Review of a minibinder against a Zunongwangia tetratricopeptide repeat protein

The starting design is an 88-residue helical minibinder that lays its third and fourth helices against a tetratricopeptide repeat protein from Zunongwangia. All structures and binding effects described here come from computation, and none has been measured in the laboratory.

Target sequence: MNKIILIFILVTSFTYGQNQKINKDNPGTTKTDDYLEEDWRELSKHGQHVEAASELIFLSMSDSTRNKHADYWHIGQVYAFDNQYKKAVFYIKESMKGKSENDDEQFWWYYKGILAFLQKNKNELKKYYDLLEKNHTSYYSNNAKVLKRLFENFEEPYSQAYPK

Starting binder: MSEEEKKKKKNEKKVEKIVKEMDKLIKEFFGPGGGKFKKKSPKERREKLKLLKKLIRKFVRVSNDEDGPRKLLRVIDMFEEYIPEARQ

This is the structural model for those sequences.
């Protein structure tokens, strides 16, 4: 139950509160005085995806208490938002390395659907979109919405196809 | 050699240099037992961590899609082995 996959689901849809400082009057300037505490979610939110990726990599390196599987998933996601599909695929695959599909089948459908989009395989995306659409629990409803939008907007870049 | 092949080879060379610089920084200041890093002032610790962060940013900007991410994962694994003491 409390597998690494649960953390990834929270991260893909409900991560606004984790490790995030409340922005002050000048959101971009509140982090310039401390390079060790940049908010990668705010960087990515403002389109600075490469900077977000580098911050996540640094955090993953410098803080042994962090969940590296979650970190690698986030790195893959920000590369996907930057439309750098090969790097996104690499990190997303690394985030799931050593995990079993039996631990969380519906998240694995989501993961394979995300990969399918990034690898431009529409038939594979449809397979996992259909599986989630028909079978998702309430916990995975946002993941199902993501795959739906990716399928419906397959010809668009990930940054445009991914639901806001 | 095509323009694409020249750019790829130049970037691979840059990536290798950056990885070597990160490896050297990690071994010298973050090595086993928290060596030099543990004995440094808080200001100097922050300066070296800022340097490492800057190197990571350079790496991310110049790396290609094939070997860069894998090389960085090896650096992360090595850093994790050394760093628990450095964060104290």
């Amino acid at each position: 139950m409390n597998k690494i996959i649960l953390i990834f689901i929270l991260v893909t849809s409900f991560t606004y509160g984790q490790n995030q400082k409340i922005n002050k009057d000048n959101p971009g300037t509140t982090k310039t005085d401390d390079y060790l505490e940049e908010d990668w979610r705010e960087l990515s939110k403002h389109g600075q995806h490469v900077e977000a990726a580098s911050e996540l990599i640094f955090l993953s390196m410098s803080d042994s208490t962090r969940n590296k599987h979650a970190d690698y998933w986030h790195i893959g996601q920000v590369y996907a938002f930057d439309n750098q599909y090969k790097k996104a695929v690499f990190y997303i695959k690394e985030s799931m390395k050593g995990k079993s599909e039996n631990d969380d089948e519906q998240f694995w459908w989501y993961y394979k659907g995300i990969l399918a989009f990034l690898q431009k395989n529409k038939n594979e995306l449809k397979k996992y979109y259909d599986l989630l659409e028909k079978n998702h629990t309430s916990y995975y409803s946002n993941n199902a919405k993501v795959l739906k939008r990716l399928f419906e907007n397959f010809e668009e870049p990930y940054s445009q196809a991914y639901p806001k | 050699m095509s323009e694409e092949e020249k750019k790829k080879k130049k970037n691979e060379k840059k990536v290798e240099k950056i990885v070597k610089e990160m490896d050297k920084l990690i071994k010298e200041f973050f090595g086993p037992g928290g060596g030099k890093f543990k004995k440094k002032s808080p200001k100097e610790r922050r300066e070296k961590l800022k340097l490492l962060k800057k190197l990571i940013r350079k790496f991310v900007r110049v790396s290609n899609d094939e070997d860069g991410p894998r090389k960085l994962l090896r650096v992360i694994d090595m850093f994790e082995e050394y760093i628990p003491e450095a964060r104290q």

Binder helix 3 sets L49, L52 and I56 against target F58, with I56 also reaching S54, I57 and M61. Its K53, R57 and R61 pair with the target's glutamates E38, E51 and E55. Helix 4 covers target I57 and M61 with L72, I76 and F79, and meets the aromatic group of Y72, F90 and Y91 through P69, R70 and L73. Each mutant is compared with the parent sequence, meaning the best design up to that point.

Mutant 1. With I56V and I76M, the design is a better predicted binder. The smaller V56 keeps target I57 and M61 but gives up S54 and F58. Where I76 meets only target M61, the longer, flexible methionine also reaches I57 and Y72. That wider coverage may help, though the two effects cannot be separated. Both replacements enter the parent sequence.

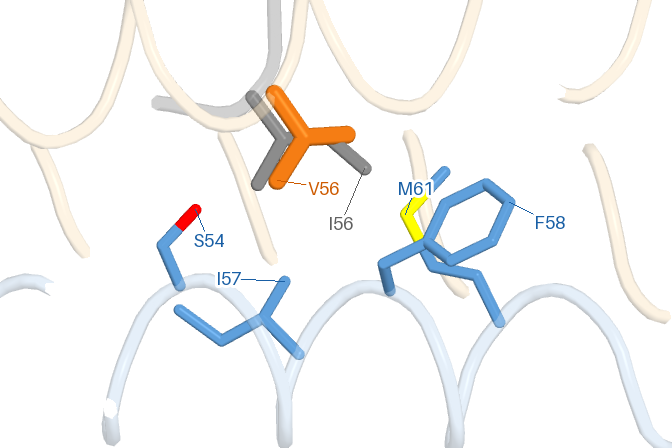
Binder I56V beside target S54, I57, F58 and M61, with the old side chain in gray, the new one in orange and target residues in blue. Only one of the repeated predictions is pictured each time, with dashes for its possible hydrogen bonds; the text counts only contacts that most of the models share.

Mutant 2. I26H and M76I together leave predicted binding about level. Binder position 26, in helix 1, loses only a marginal contact with target M61. Isoleucine at 76 retreats to M61 alone, while binder V56 regains target S54 and K53 pairs with target E38. The extra reach of methionine therefore seems dispensable here. The parent sequence stands.

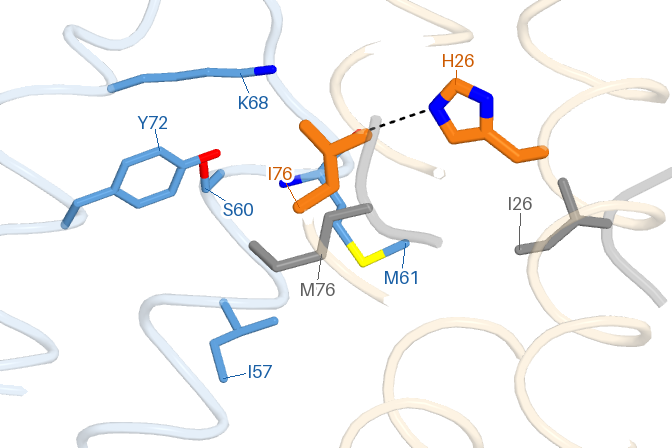
Binder M76I and I26H, with target I57, S60, M61, K68 and Y72.

Mutant 3. R46K makes no appreciable difference to predicted binding and is not kept. The arginine, in helix 3, only grazes target Y35, and the lysine finds no lasting partner. With the charge preserved, little seems to be at stake.

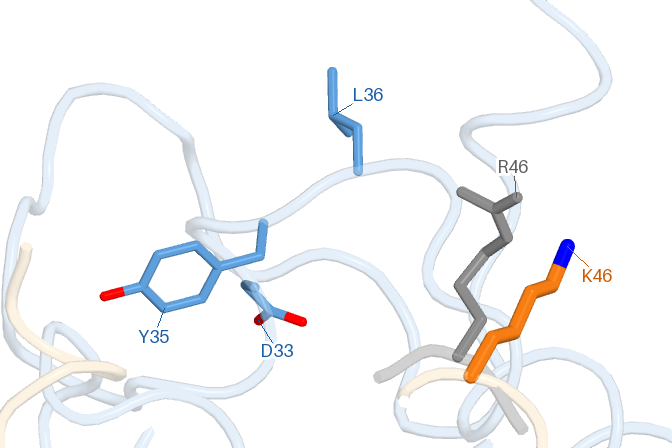
Binder R46K near target D33, Y35 and L36.

Mutant 4. V56G is predicted to impair binding severely. Valine rests on target I57 and M61 in the middle of the interface, whereas the glycine mutant yields no reliable bound arrangement. Removing the side chain probably leaves this hydrophobic surface uncovered, and glycine may also loosen helix 3. Valine stays.

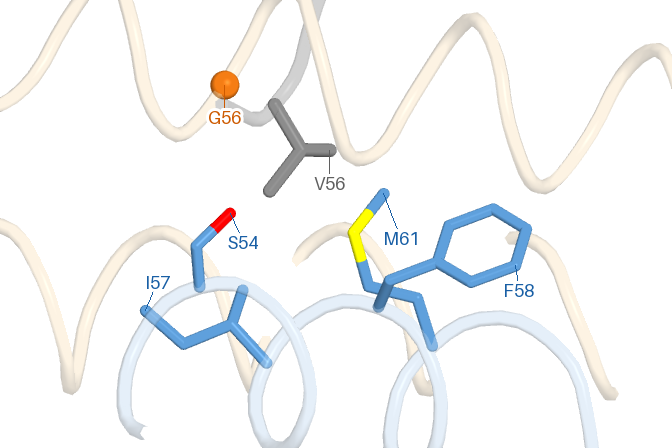
Binder V56G laid onto the parent's pose, with target S54, I57, F58 and M61.

Mutant 5. V75I gives a better predicted binder and becomes part of the parent sequence. Either side chain only brushes target M61, so direct contact does not explain the gain. Binder I83, farther along helix 4, now settles on M61, suggesting that the added carbon subtly changes how the helix sits.

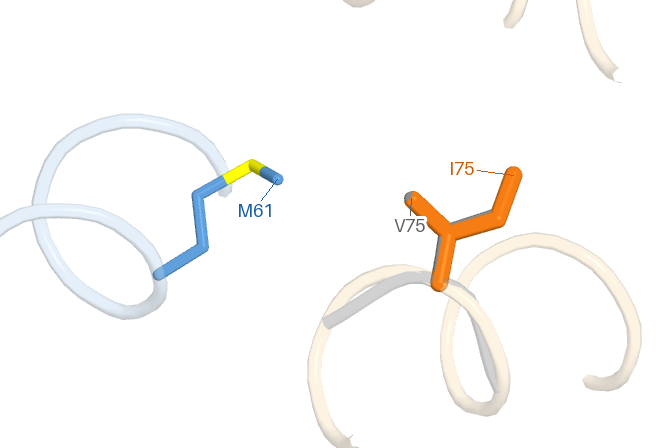
Binder V75I next to target M61.

Mutant 6. Combining R46T with R61K has little effect on predicted binding. Position 46 remains peripheral, skimming target T32, D33 and L36 instead of L36 alone. Lysine at binder position 61 loses the arginine's salt bridge to target E51 and only lightly meets V50 and E51. That bridge appears to be expendable. Neither replacement is retained.

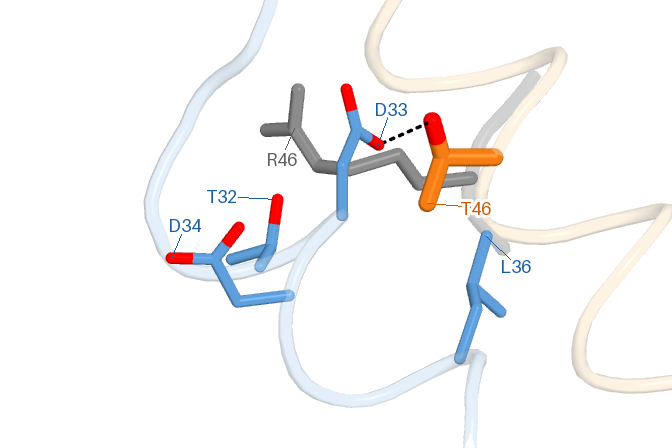
Binder R46T with target T32, D33, D34 and L36.

Mutant 7. The mutant carrying S63A and M76Q is predicted to bind about as well as the parent sequence, which is retained. The binder's loop residue 63 hydrogen-bonds to target K87 through its backbone, so alanine preserves the bond. Q76 stays on target M61 and trades packing against I57 and Y72 for hydrogen bonds to S60 and Y72, while binder I83 leaves M61. The polar groups bordering this patch may compensate for the lost hydrophobic contact.

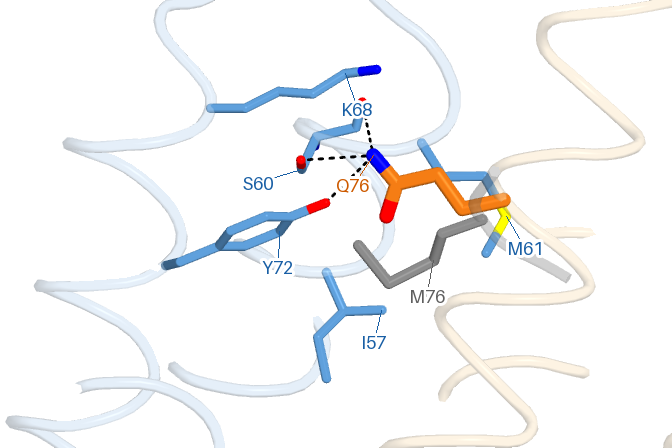
Binder M76Q among target I57, S60, M61, K68 and Y72.

Mutant 8. L73S with I83L produces a poorer predicted binder. Leucine at 73 lies against target Y72, F90 and E94, which the small, polar serine hardly reaches. At 83, contacts with target M61, D63 and S64 give way to S62, and binder E66 loses its salt bridge to target K86. Leaving the aromatic rings uncovered is a plausible cause, but either replacement could contribute. Both are dropped.

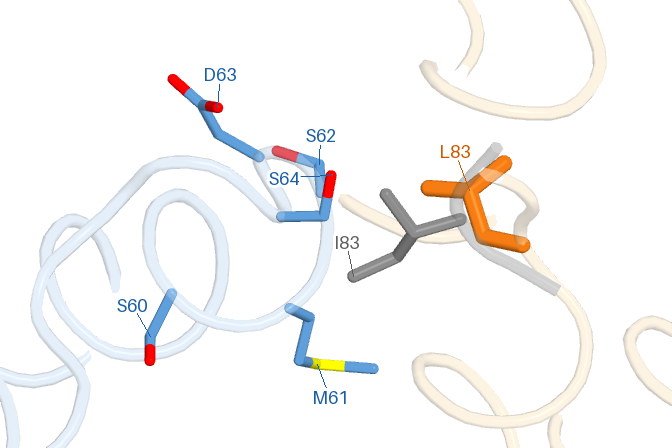
Binder I83L beside target S60, M61, S62, D63 and S64.

Mutant 9. S63E and E80K are together predicted to improve binding. In place of serine's backbone bond, E63 forms a salt bridge with target K87 and a hydrogen bond to Y79, a natural fit for a carboxylate. K80 gives up the glutamate's bridge to target K68 and makes only glancing contacts with K68 and Y72. The new loop interactions may outweigh that loss, though neither change is tested alone. Both are carried forward.

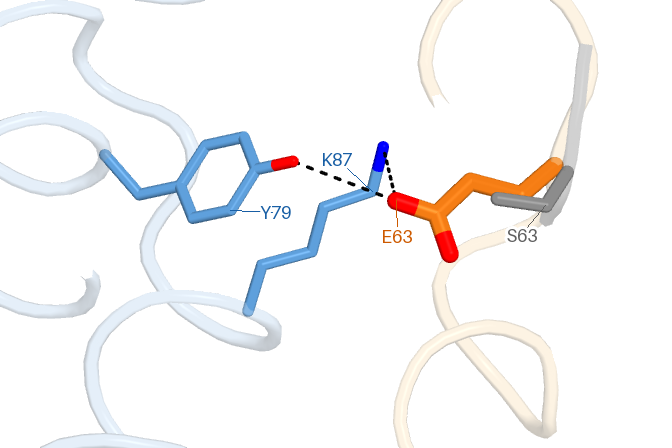
Binder S63E with target Y79 and K87.

Mutant 10. Predicted binding holds roughly steady with E63S and P69D. S63 still hydrogen-bonds to target K87 but loses the salt bridge and the bond to Y79. At the start of helix 4, D69 keeps proline's contacts with target K87, F90 and Y91, adding a bridge to K87 and a hydrogen bond to Y91. One acidic partner for K87 seems to stand in for the other. The parent sequence is unchanged.

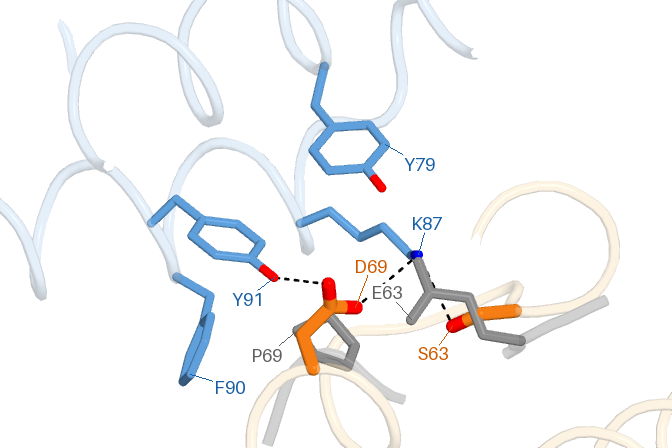
Binder P69D and E63S, with target Y79, K87, F90 and Y91.

Mutant 11. L73W makes the design a much poorer predicted binder and is discarded. Despite its size, tryptophan contacts only target Y72, losing leucine's hold on F90 and E94. Binder E63 also loses its bond to target Y79. The rigid indole probably fits badly in a space that accommodates a compact aliphatic side chain.

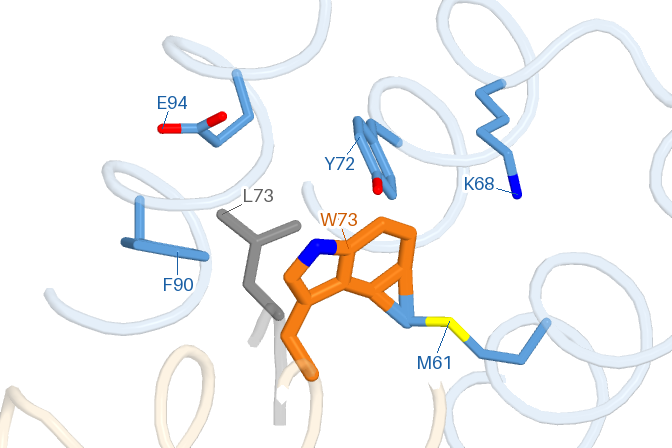
Binder L73W with target M61, K68, Y72, F90 and E94.

Mutant 12. E3K, P69D, L73V and P84G jointly are predicted to improve binding, and all four join the parent sequence. D69 again bridges to target K87 and bonds to Y91, this time with E63 still present, although E63 loses target Y79. V73 keeps target Y72 and F90 and exchanges E94 for Y91. Position 3 has no stable target contact before or after, and G84 comes only within faint reach of target S64. Binder N64 gains a hydrogen bond to K87. The fit around target K87 and the aromatic rings is a likely source of the gain, but no single replacement can be credited.

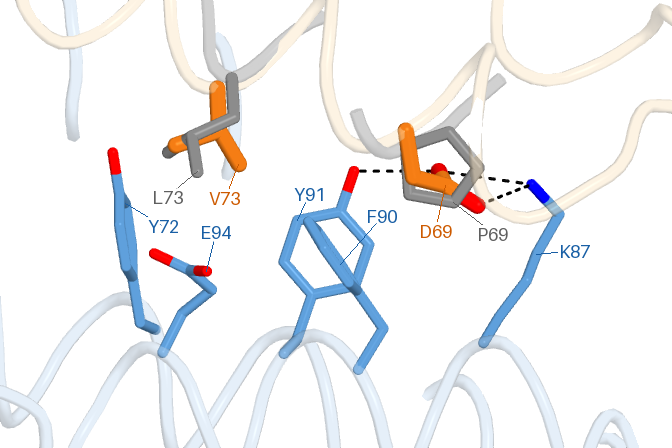
Binder L73V and P69D, with target Y72, K87, F90, Y91 and E94.

Mutant 13. K53L, L72I, M76K and I83E in combination are predicted to impair binding drastically, and are rejected. No dependable complex emerges, so only the old contacts offer clues. K53 bridges to target E55 and lies on F58, L72 covers I57, M76 spans I57, M61 and Y72, and I83 rests on S62, D63 and S64. Removing a salt bridge while placing a charge on the hydrophobic patch and an acid near target D63 could each do harm.

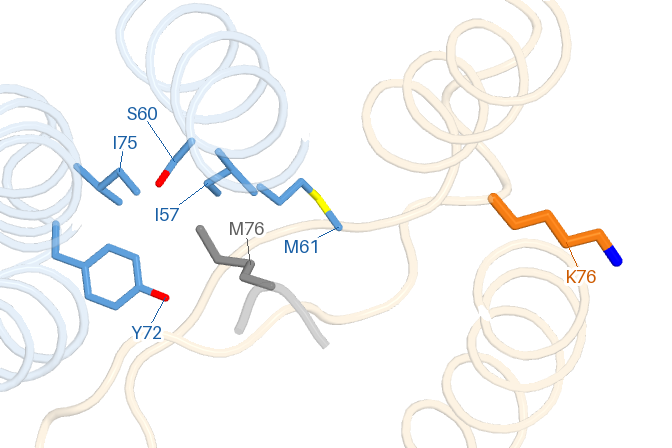
Binder M76K laid onto the parent's pose, with target I57, S60, M61, Y72 and I75.

Mutant 14. A far poorer predicted binder results from V56M, R70W, D77V and F79V. M56 keeps target I57 but moves from S54 to F58, and W70 lies on target F90 as arginine does. V77 loses aspartate's salt bridge to target K68 and hydrogen bond to Y72, while V79 no longer reaches target M61 and S62. The binder shifts, and its L52 leaves target F58 and M61. Losing two anchors on helix 4 may be responsible, though the longer residue at 56 could also displace helix 3. None is kept.

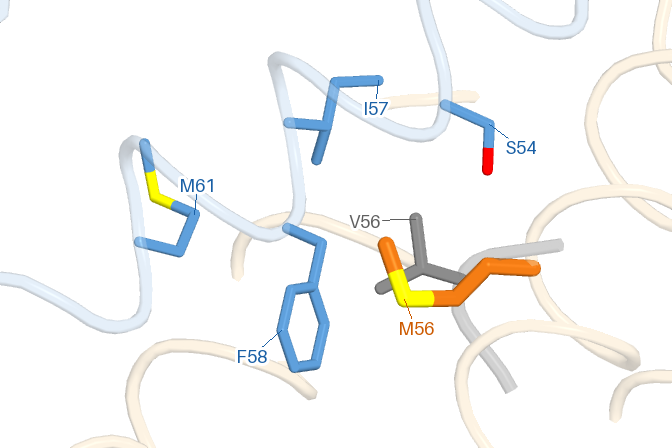
Binder V56M with target S54, I57, F58 and M61.

Mutant 15. L49F is predicted to improve binding and is adopted. Leucine contacts only target F58, whereas phenylalanine spans D34, Y35, F58 and S62. Binder R45 and R46 now meet target D34, and K53 bonds to the backbone of target L36. The broad ring seems well suited to the space by the two target aromatics, and may bring the neighboring loop into the interface.

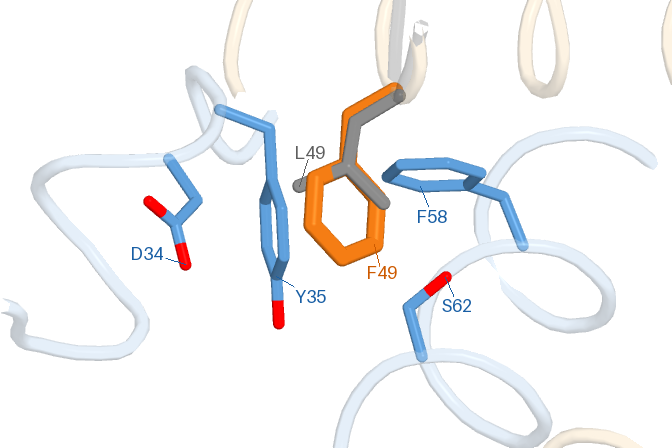
Binder L49F, with the old binder laid onto the new pose, beside target D34, Y35, F58 and S62.

Mutant 15 is the best design overall, a far better predicted binder than the start, with a confidently modelled interface. It carries E3K, L49F, I56V, S63E, P69D, L73V, V75I, I76M, E80K and P84G. In this complex, binder K80 hydrogen-bonds to the backbone of target S60, D63 and R66, and binder R87 bridges to target D34.

Final binder: MSKEEKKKKKNEKKVEKIVKEMDKLIKEFFGPGGGKFKKKSPKERREKFKLLKKLVRKFVRVENDEDGDRKLVRIMDMFKEYIGEARQ

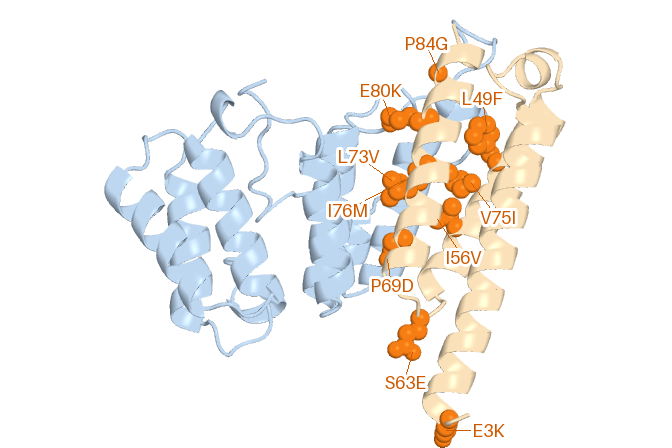
The whole final complex, with the target in pale blue, the binder in pale orange and side chains that differ from the start as orange spheres.

On this target, the predictions favor hydrophobic cover over I57, F58 and M61, supplied by binder L52, V56, L72, M76 and F79. They favor a compact hydrophobic residue at binder position 56, phenylalanine at 49 against target Y35 and F58, and isoleucine over valine at 75. Position 73 is best served by valine or leucine against target Y72 and F90, while 76 appears to tolerate isoleucine or glutamine.

Around that core, the favored designs offer target K87 an acidic partner from binder position 63 or 69, and keep binder K53 with target E55 and binder D77 with target K68 and Y72. Binder positions 46 and 61 seem permissive toward the residues tried. The clearest choices to avoid are glycine at 56 and tryptophan at 73. Serine at 73, lysine at 76 and valine at 77 or 79 also warrant caution, although each appears only alongside other replacements.